The target is a TlpA family protein disulfide reductase from Parabacteroides.

Target sequence: MKKIIPLLLCSYLISTNIQAQETNTSTSPNLGPPIVVIGEYMPDTLLQDTLKQFHTISEYLGKYLLINFWAGDCGPCVRSIPELKETYENNSDKFTIVSINLDTYRYSFRKGTEVKKFTWPSLWDGGEGFDSGKRFQGFAKRYNVTGIPAYVWISPEGIVLKQWSGYGKGSLERELGQLLKNIDIKK

Starting minibinder sequence: MTLKEFRDEMDEFLEESDALGSFTLKGFEKVVESKYPGYKNSPEFQKALKDFKAILKKFGLKDD

Folding the sequences together gives this model.
Amino acid sequence: MKKIIPLLLCSYLISTNIQAQETNTSTSPNLGPPIVVIGEYMPDTLLQDTLKQFHTISEYLGKYLLINFWAGDCGPCVRSIPELKETYENNSDKFTIVSINLDTYRYSFRKGTEVKKFTWPSLWDGGEGFDSGKRFQGFAKRYNVTGIPAYVWISPEGIVLKQWSGYGKGSLERELGQLLKNIDIKK
Amino acid sequence: MTLKEFRDEMDEFLEESDALGSFTLKGFEKVVESKYPGYKNSPEFQKALKDFKAILKKFGLKDD
Repeated sequence: MKKIIPLLLCSYLISTNIQAQETNTSTSPNLGPPIVVIGEYMPDTLLQDTLKQFHTISEYLGKYLLINFWAGDCGPCVRSIPELKETYENNSDKFTIVSINLDTYRYSFRKGTEVKKFTWPSLWDGGEGFDSGKRFQGFAKRYNVTGIPAYVWISPEGIVLKQWSGYGKGSLERELGQLLKNIDIKK
Repeated sequence: MTLKEFRDEMDEFLEESDALGSFTLKGFEKVVESKYPGYKNSPEFQKALKDFKAILKKFGLKDD
């Protein structure tokens, strides 16, 4: 007998133990790649909610995920919210949303989020997105965001499938309608 | 003192002012001057202060 089978079982058990150890030490998030690549795992980080609690984007995986980058003084961002709410409410069994606010001040993030009454998680990038007149820095830069509103469509496993930016009336219904149809095709 | 630390002070003031329903801008500027003597001479801090005042106006916070 060659000892190939025992070596393969040992390699499997070692790999399983290593993965379990890594998940057991999850005090730091899996940050993903430094820059977004379509078809690869998403960039991730710790982001603050309105209650000053920290979350990763990966906490929201399991359904298709729409990331929405926005700011309170972005007219098209604000105008898009009613259409985004309607599309989400009609399809909330198929996907979830995480909004990432880019306002410089936490106060603006909190107040703007409260007024909009999001029915999905609303997180803040810590003010790095618009710091010192340098737009779209920090986490937004990892997604190559150059304009808002910006949207990222992510598989249940965290694979980036599509990105787009900008809003005109009906554009979210069209974009999300196409993406949701693709979910039905995949069974 | 960094520009981020200065903005954090302004952000804390905004939160406190909102919770109280009022603010005193002179009181805030006195605290800032004590922590950052000569802040008015820095273009970066002047821009940050201008942004802060715009936020006060945008959200309707009134100076006592």

All structures and binding outcomes here are computed predictions, not measurements.

## Candidate 1

What happens when the binder takes E15->D, D51->G and L61->I? E15 forms salt bridges with target R106 and R110 and rests against Y107, while binder D51 and L61 graze target Y105 and Y107, respectively.

The candidate ranks far lower than the starting design and has no reliable docked position. The shorter aspartate may fall short of the arginines, or glycine may loosen the binder's third helix.

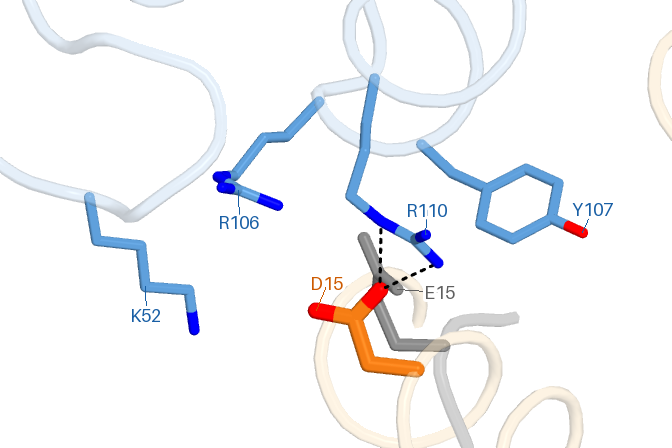
E15->D beside target R106, Y107 and R110, with the old side chain gray, the new one orange and target residues blue. Only one of the repeated predictions is pictured each time, with dashes for its possible hydrogen bonds; the description keeps to bonds found in a majority of the models.

## Candidate 2

R7 and M10, in the binder's first helix, both lie against target Y105. How do R7->E and M10->E fare?

They are predicted to weaken binding greatly, leaving the binder's placement uncertain. Two carboxylates are probably poor neighbors for an aromatic ring previously flanked by a cation and a greasy side chain.

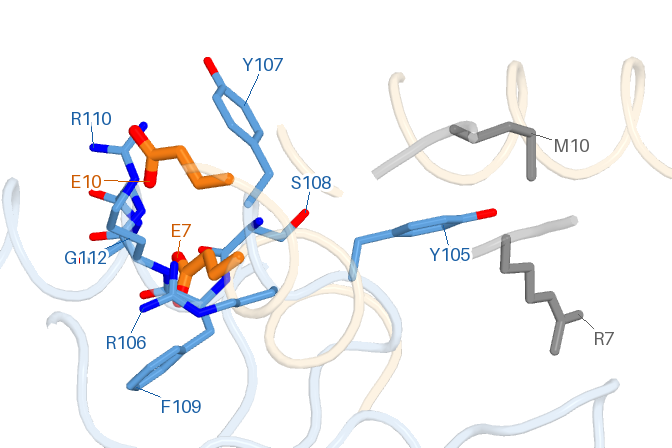
R7->E and M10->E laid onto the earlier pose, with target Y105 through G112.

## Candidate 3

What follows from L3->T and D11->L in the first helix? Binder L3 has no steady contact, whereas D11 touches target Y105 and R106 and hydrogen-bonds to the backbone of R106 and Y107.

This pair ranks far below the incumbent, with no trustworthy complex. Leucine's side chain cannot accept hydrogen bonds from backbone amides, a likely cost, though L3->T may contribute.

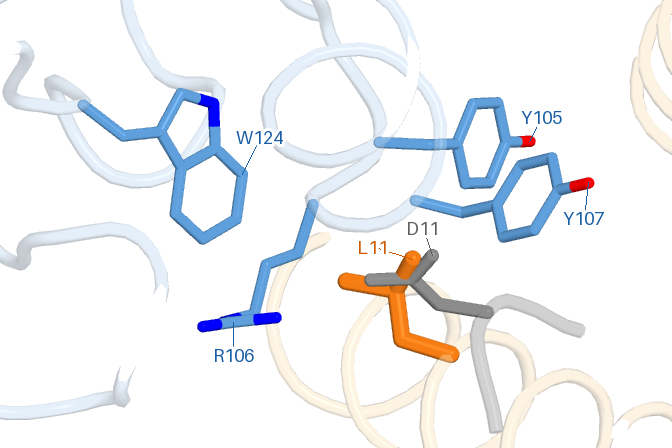
D11->L laid onto the earlier pose, with target Y105, R106, Y107 and W124.

## Candidate 4

R7->Q and M10->T put neutral, polar side chains at two binder positions touching target Y105. How does the candidate rank?

It ranks much lower, and no clear binding arrangement emerges. Avoiding negative charge is apparently not enough: this patch may need the cation, methionine's nonpolar reach, or both.

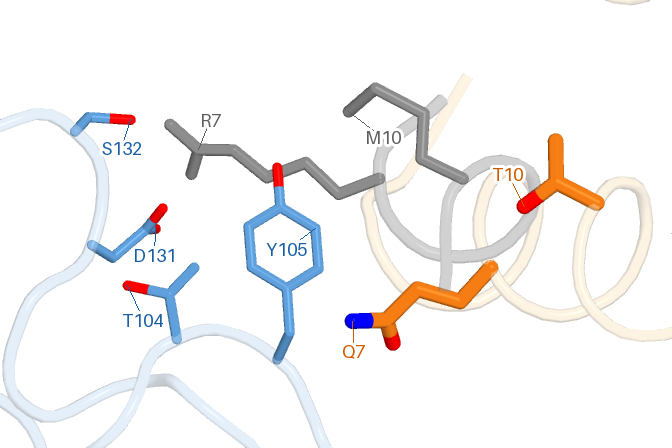
R7->Q and M10->T laid onto the earlier pose, with target T104, Y105, D131 and S132.

## Candidate 5

Binder K58, in the third helix, brushes target G72 and D73, and binder loop residue L61 brushes target Y107. What do K58->E and L61->I do?

Together they are predicted to strengthen binding greatly, and this becomes the incumbent. E58 settles against target G72, while I61 remains peripheral. Binder R7 gains contact and a hydrogen bond with target T104, bonding to its backbone, and binder F23 meets target Y107, although E15 loses its salt bridge to target R106. Better seating across the interface may explain the gain, but neither change can be credited alone.

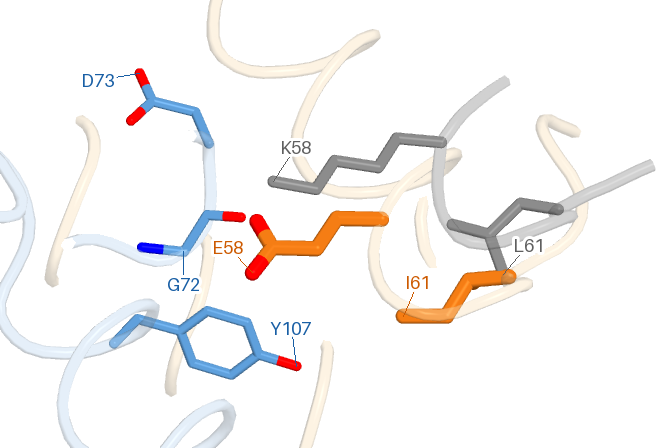
K58->E and L61->I with target G72, D73 and Y107.

## Candidate 6

How do L3->E and K30->E compare with the incumbent? Binder L3 now leans on target F130 and D131, while binder K30, in the second helix, has no lasting contact.

The ranking is essentially unchanged, and neither is kept. E3 touches the same residues despite the like charge of target D131, E30 makes no steady contact, and R7 loses its hydrogen bond to target T104. Both changed positions seem fairly tolerant.

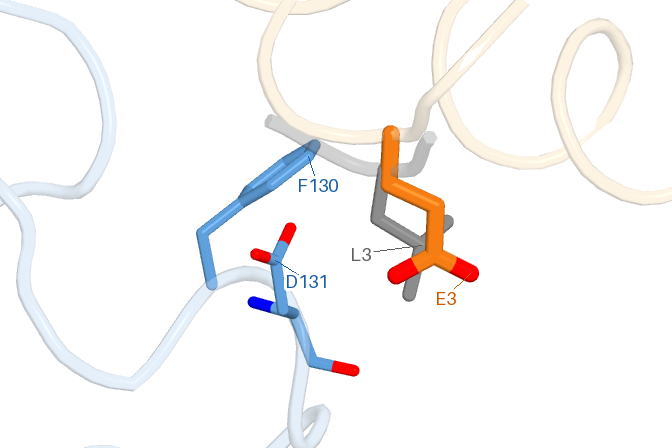
L3->E beside target F130 and D131.

## Candidate 7

Binder D11 holds the backbone of target R106 and Y107, and binder D51 now touches and hydrogen-bonds to target Y105. What comes of D11->L with D51->S?

Predicted binding is far weaker, without a dependable placement. Both candidates carrying L11 have fallen, which points toward the backbone bonds, although serine may also be too short to reach target Y105.

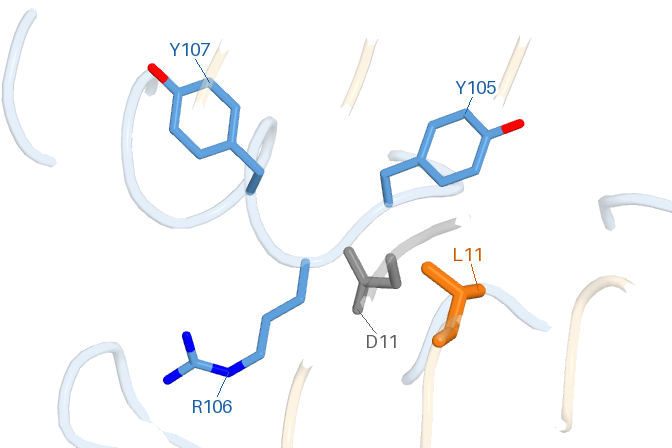
D11->L with target Y105, R106 and Y107.

## Candidate 8

What is the effect of R7->E and F59->M? Binder R7 hydrogen-bonds to the backbone of target T104 and G126 and touches T104, Y105 and F130. Binder F59, in the third helix, covers target Y107, S108, K111, G112 and V115.

The candidate ranks far lower and cannot be placed with confidence. Glutamate cannot donate hydrogen bonds to backbone carbonyls, and flexible methionine may cover the target helix less well than a flat ring.

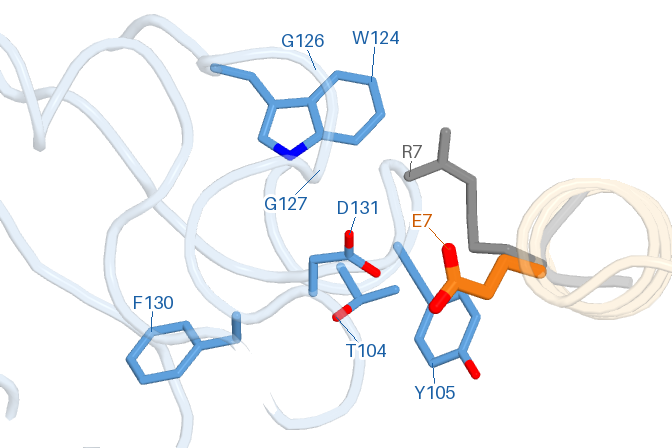
R7->E with target T104, Y105, W124, G126 and F130.

## Candidate 9

In the binder, first-helix L14 presses on target Y107, while second-helix K35 has no steady partner. Where do L14->V and K35->L rank?

They land far below the incumbent. V14 still meets target Y107, but the binder shifts, losing L3's contact with target F130, K4's backbone hydrogen bond to target D131 and R7's bond to target T104. The shorter, beta-branched valine may seat the helix differently, though an indirect effect of L35 is possible.

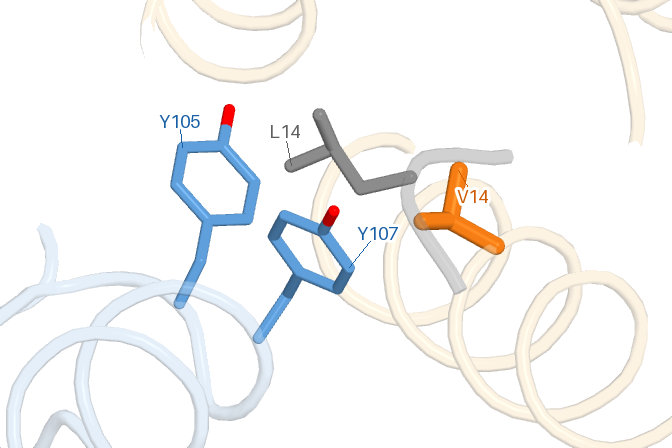
L14->V beside target Y105 and Y107.

## Candidate 10

What about L14->Y with F59->E? Both original binder residues touch target Y107, and F59 extends along the target helix to V115.

A large weakening of binding is predicted, with no settled complex. Tyrosine may crowd the space leucine fills, and glutamate would put a charge where a nonpolar ring lay.

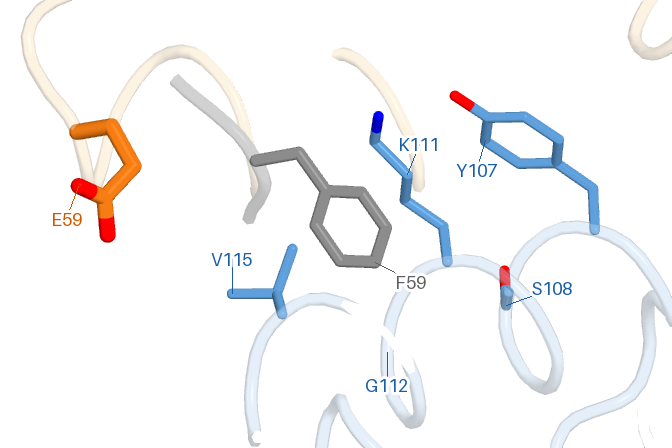
F59->E laid onto the earlier pose, with target Y107, S108, K111, G112 and V115.

## Candidate 11

Binder R7 bonds to the backbone of target T104 and G126, M10 touches target Y105, and E58 touches target G72. How do R7->H, M10->I and E58->H perform?

The trio ranks much lower. H7 still meets target Y105 and F130 but makes neither backbone bond, I10 retains its contact, and H58 only skims target G72. Binder E15 regains its salt bridge to target R106, while K4 loses its bond to target D131. Histidine, short and mostly neutral, probably replaces arginine poorly, though all three changes could matter.

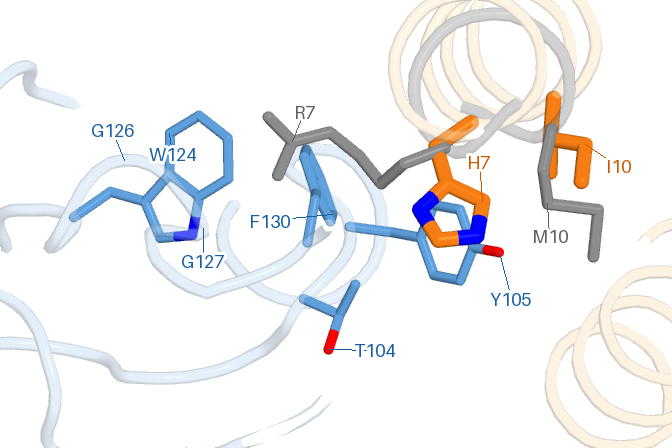
R7->H and M10->I with target T104, Y105, G126 and F130.

## Candidate 12

What happens with the smaller side chains of L3->A and A48->G? Binder L3 rests on target F130 and D131, and binder A48, in the third helix, just reaches target Y105.

This candidate ranks higher and becomes the incumbent. A3 keeps both contacts, G48 has no steady one, and binder K4 loses its backbone bond to target D131. These contacts do not explain the improvement.

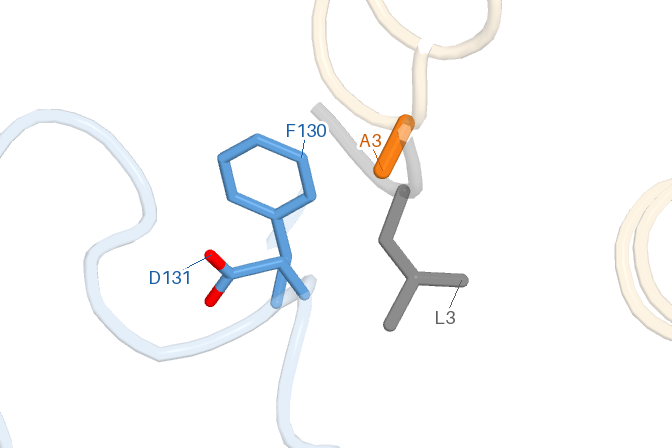
L3->A beside target F130 and D131.

## Candidate 13

Binder R7 now touches target W124 as well as its earlier partners, and L14 lies against target Y107. What do R7->M and L14->G bring?

They are predicted to weaken binding sharply, and the docking becomes unreliable. Methionine offers length without charge or a hydrogen-bond donor, while glycine removes a packing surface and may destabilize the first helix.

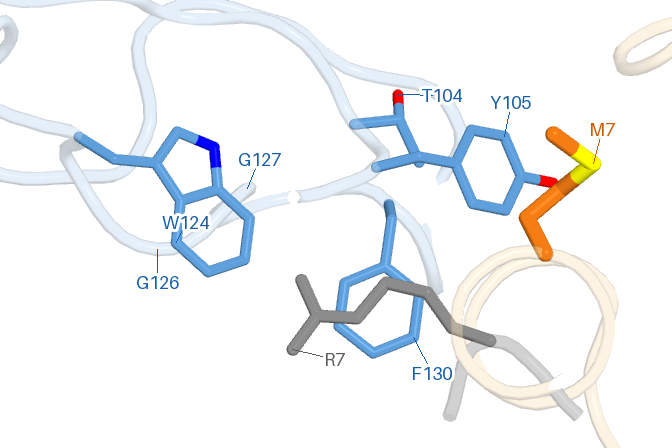
R7->M laid onto the earlier pose, with target T104, Y105, W124, G126 and F130.

## Candidate 14

How does the binder respond to R7->E and D11->F? Both original residues hydrogen-bond to the target backbone, the arginine at T104 and G126 and the aspartate at R106 and Y107.

It ranks far lower, with no credible placement. Neither replacement can make its predecessor's bonds, so two anchors probably disappear at once.

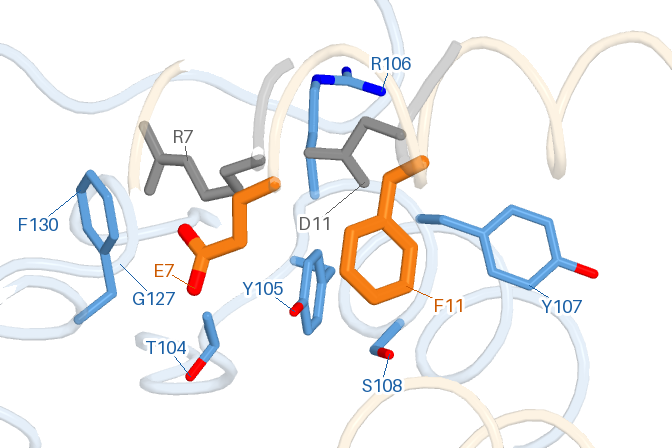
R7->E and D11->F laid onto the earlier pose, with target T104 through S108, G127 and F130.

## Candidate 15

Binder L14 and F59 share target Y107, with F59 also covering the adjoining target helix. What results from L14->F and F59->S?

Binding is expected to be much weaker, and the complex is poorly defined. A ring at position 14 apparently cannot make up for the one removed at 59, and may itself be too bulky.

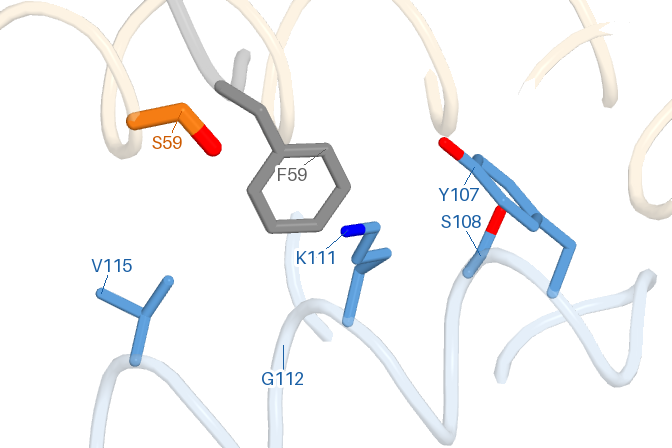
F59->S with target Y107, S108, K111, G112 and V115.

## Candidate 16

Where do A3->L, R7->K and L49->V leave the design? Binder A3 touches target F130 and D131. Binder R7 lies among target Y105, W124 and F130 while bonding to T104 and G126, and binder L49, in the third helix, has no steady contact.

The candidate ranks higher and takes over as the incumbent. L3 keeps the same partners, and V49 stays out of steady contact. K7 retains the three aromatic neighbors and the backbone bond to target G126, but lets go of T104. Lysine plausibly fits because it too is a long, positive hydrogen-bond donor, though the contacts do not reveal which change brings the gain.

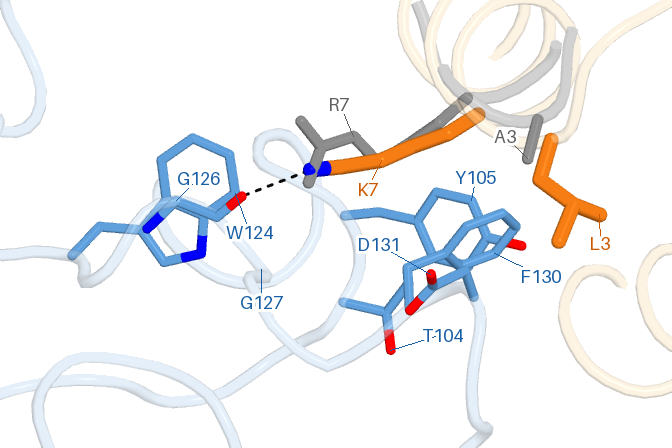
R7->K and A3->L with target Y105, W124, G126, F130 and D131.

## Candidate 17

Binder L3 touches target F130 and D131, D11 bonds to the backbone of target R106 and Y107, and third-helix I55 spans target Y105 and Y107. What do L3->F, D11->N and I55->T do?

Together they rank far lower. F3 keeps only target F130, N11 loses the bond to target Y107, and T55 keeps only target Y105. Binder K7 trades its bond to target G126 for one to the F130 backbone and stops packing against Y105 and F130, while binder F52 picks up target Y105. Asparagine's single accepting oxygen and threonine's smaller nonpolar surface may both loosen the hold on target Y107.

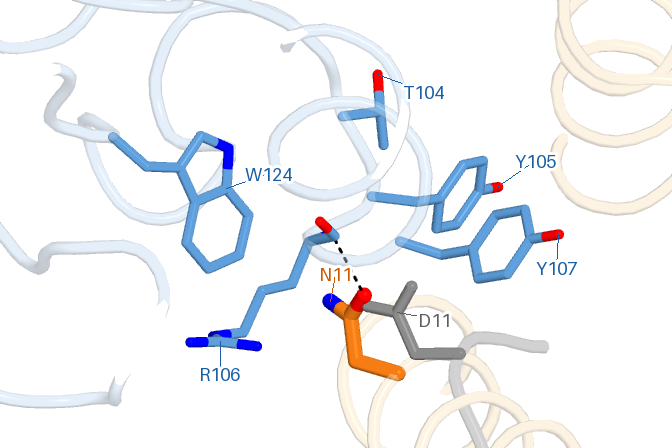
D11->N with target T104, Y105, R106, Y107 and W124.

## What the predictions favor

Candidate 16 is the best design overall and ranks far above the start. It carries R7->K, A48->G, L49->V, K58->E and L61->I, with position 3 back to leucine.

Final sequence: MTLKEFKDEMDEFLEESDALGSFTLKGFEKVVESKYPGYKNSPEFQKGVKDFKAILKEFGIKDD

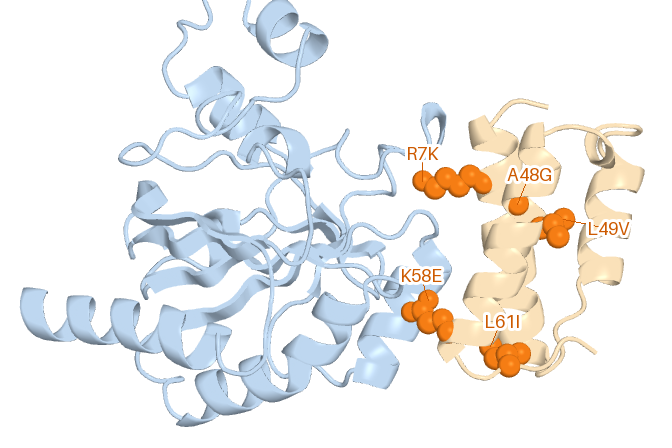
The final complex, with the target pale blue, the binder pale orange and side chains that differ from the start as orange spheres.

The predictions favor a binder whose first and third helices surround target Y105 and Y107 and bond to the nearby backbone. Because every candidate combines changes, preferences at single positions are inferences.

On the first helix, they favor a long cation at position 7, lysine or arginine, lying among target Y105, W124 and F130 and reaching the G126 backbone. Aspartate suits position 11, where it accepts backbone hydrogen bonds from target R106 and Y107. Binder M10 and L14 supply nonpolar packing against the two tyrosines. Acidic binder residues E15 and D18 pair with target R110, and D18 also bonds to target K111 and Y107, although it is never varied.

On the third helix, the favored design has D51 hydrogen-bonding to target Y105, nonpolar I55 touching both tyrosines, E58 against target G72, and the F59 ring along the target helix. Binder position 3 appears more forgiving, accepting leucine, alanine or glutamate.

The predictions argue against acidic or neutral residues at binder position 7, polar residues at 10, any tested replacement for D11 or F59, and either shrinking or enlarging L14.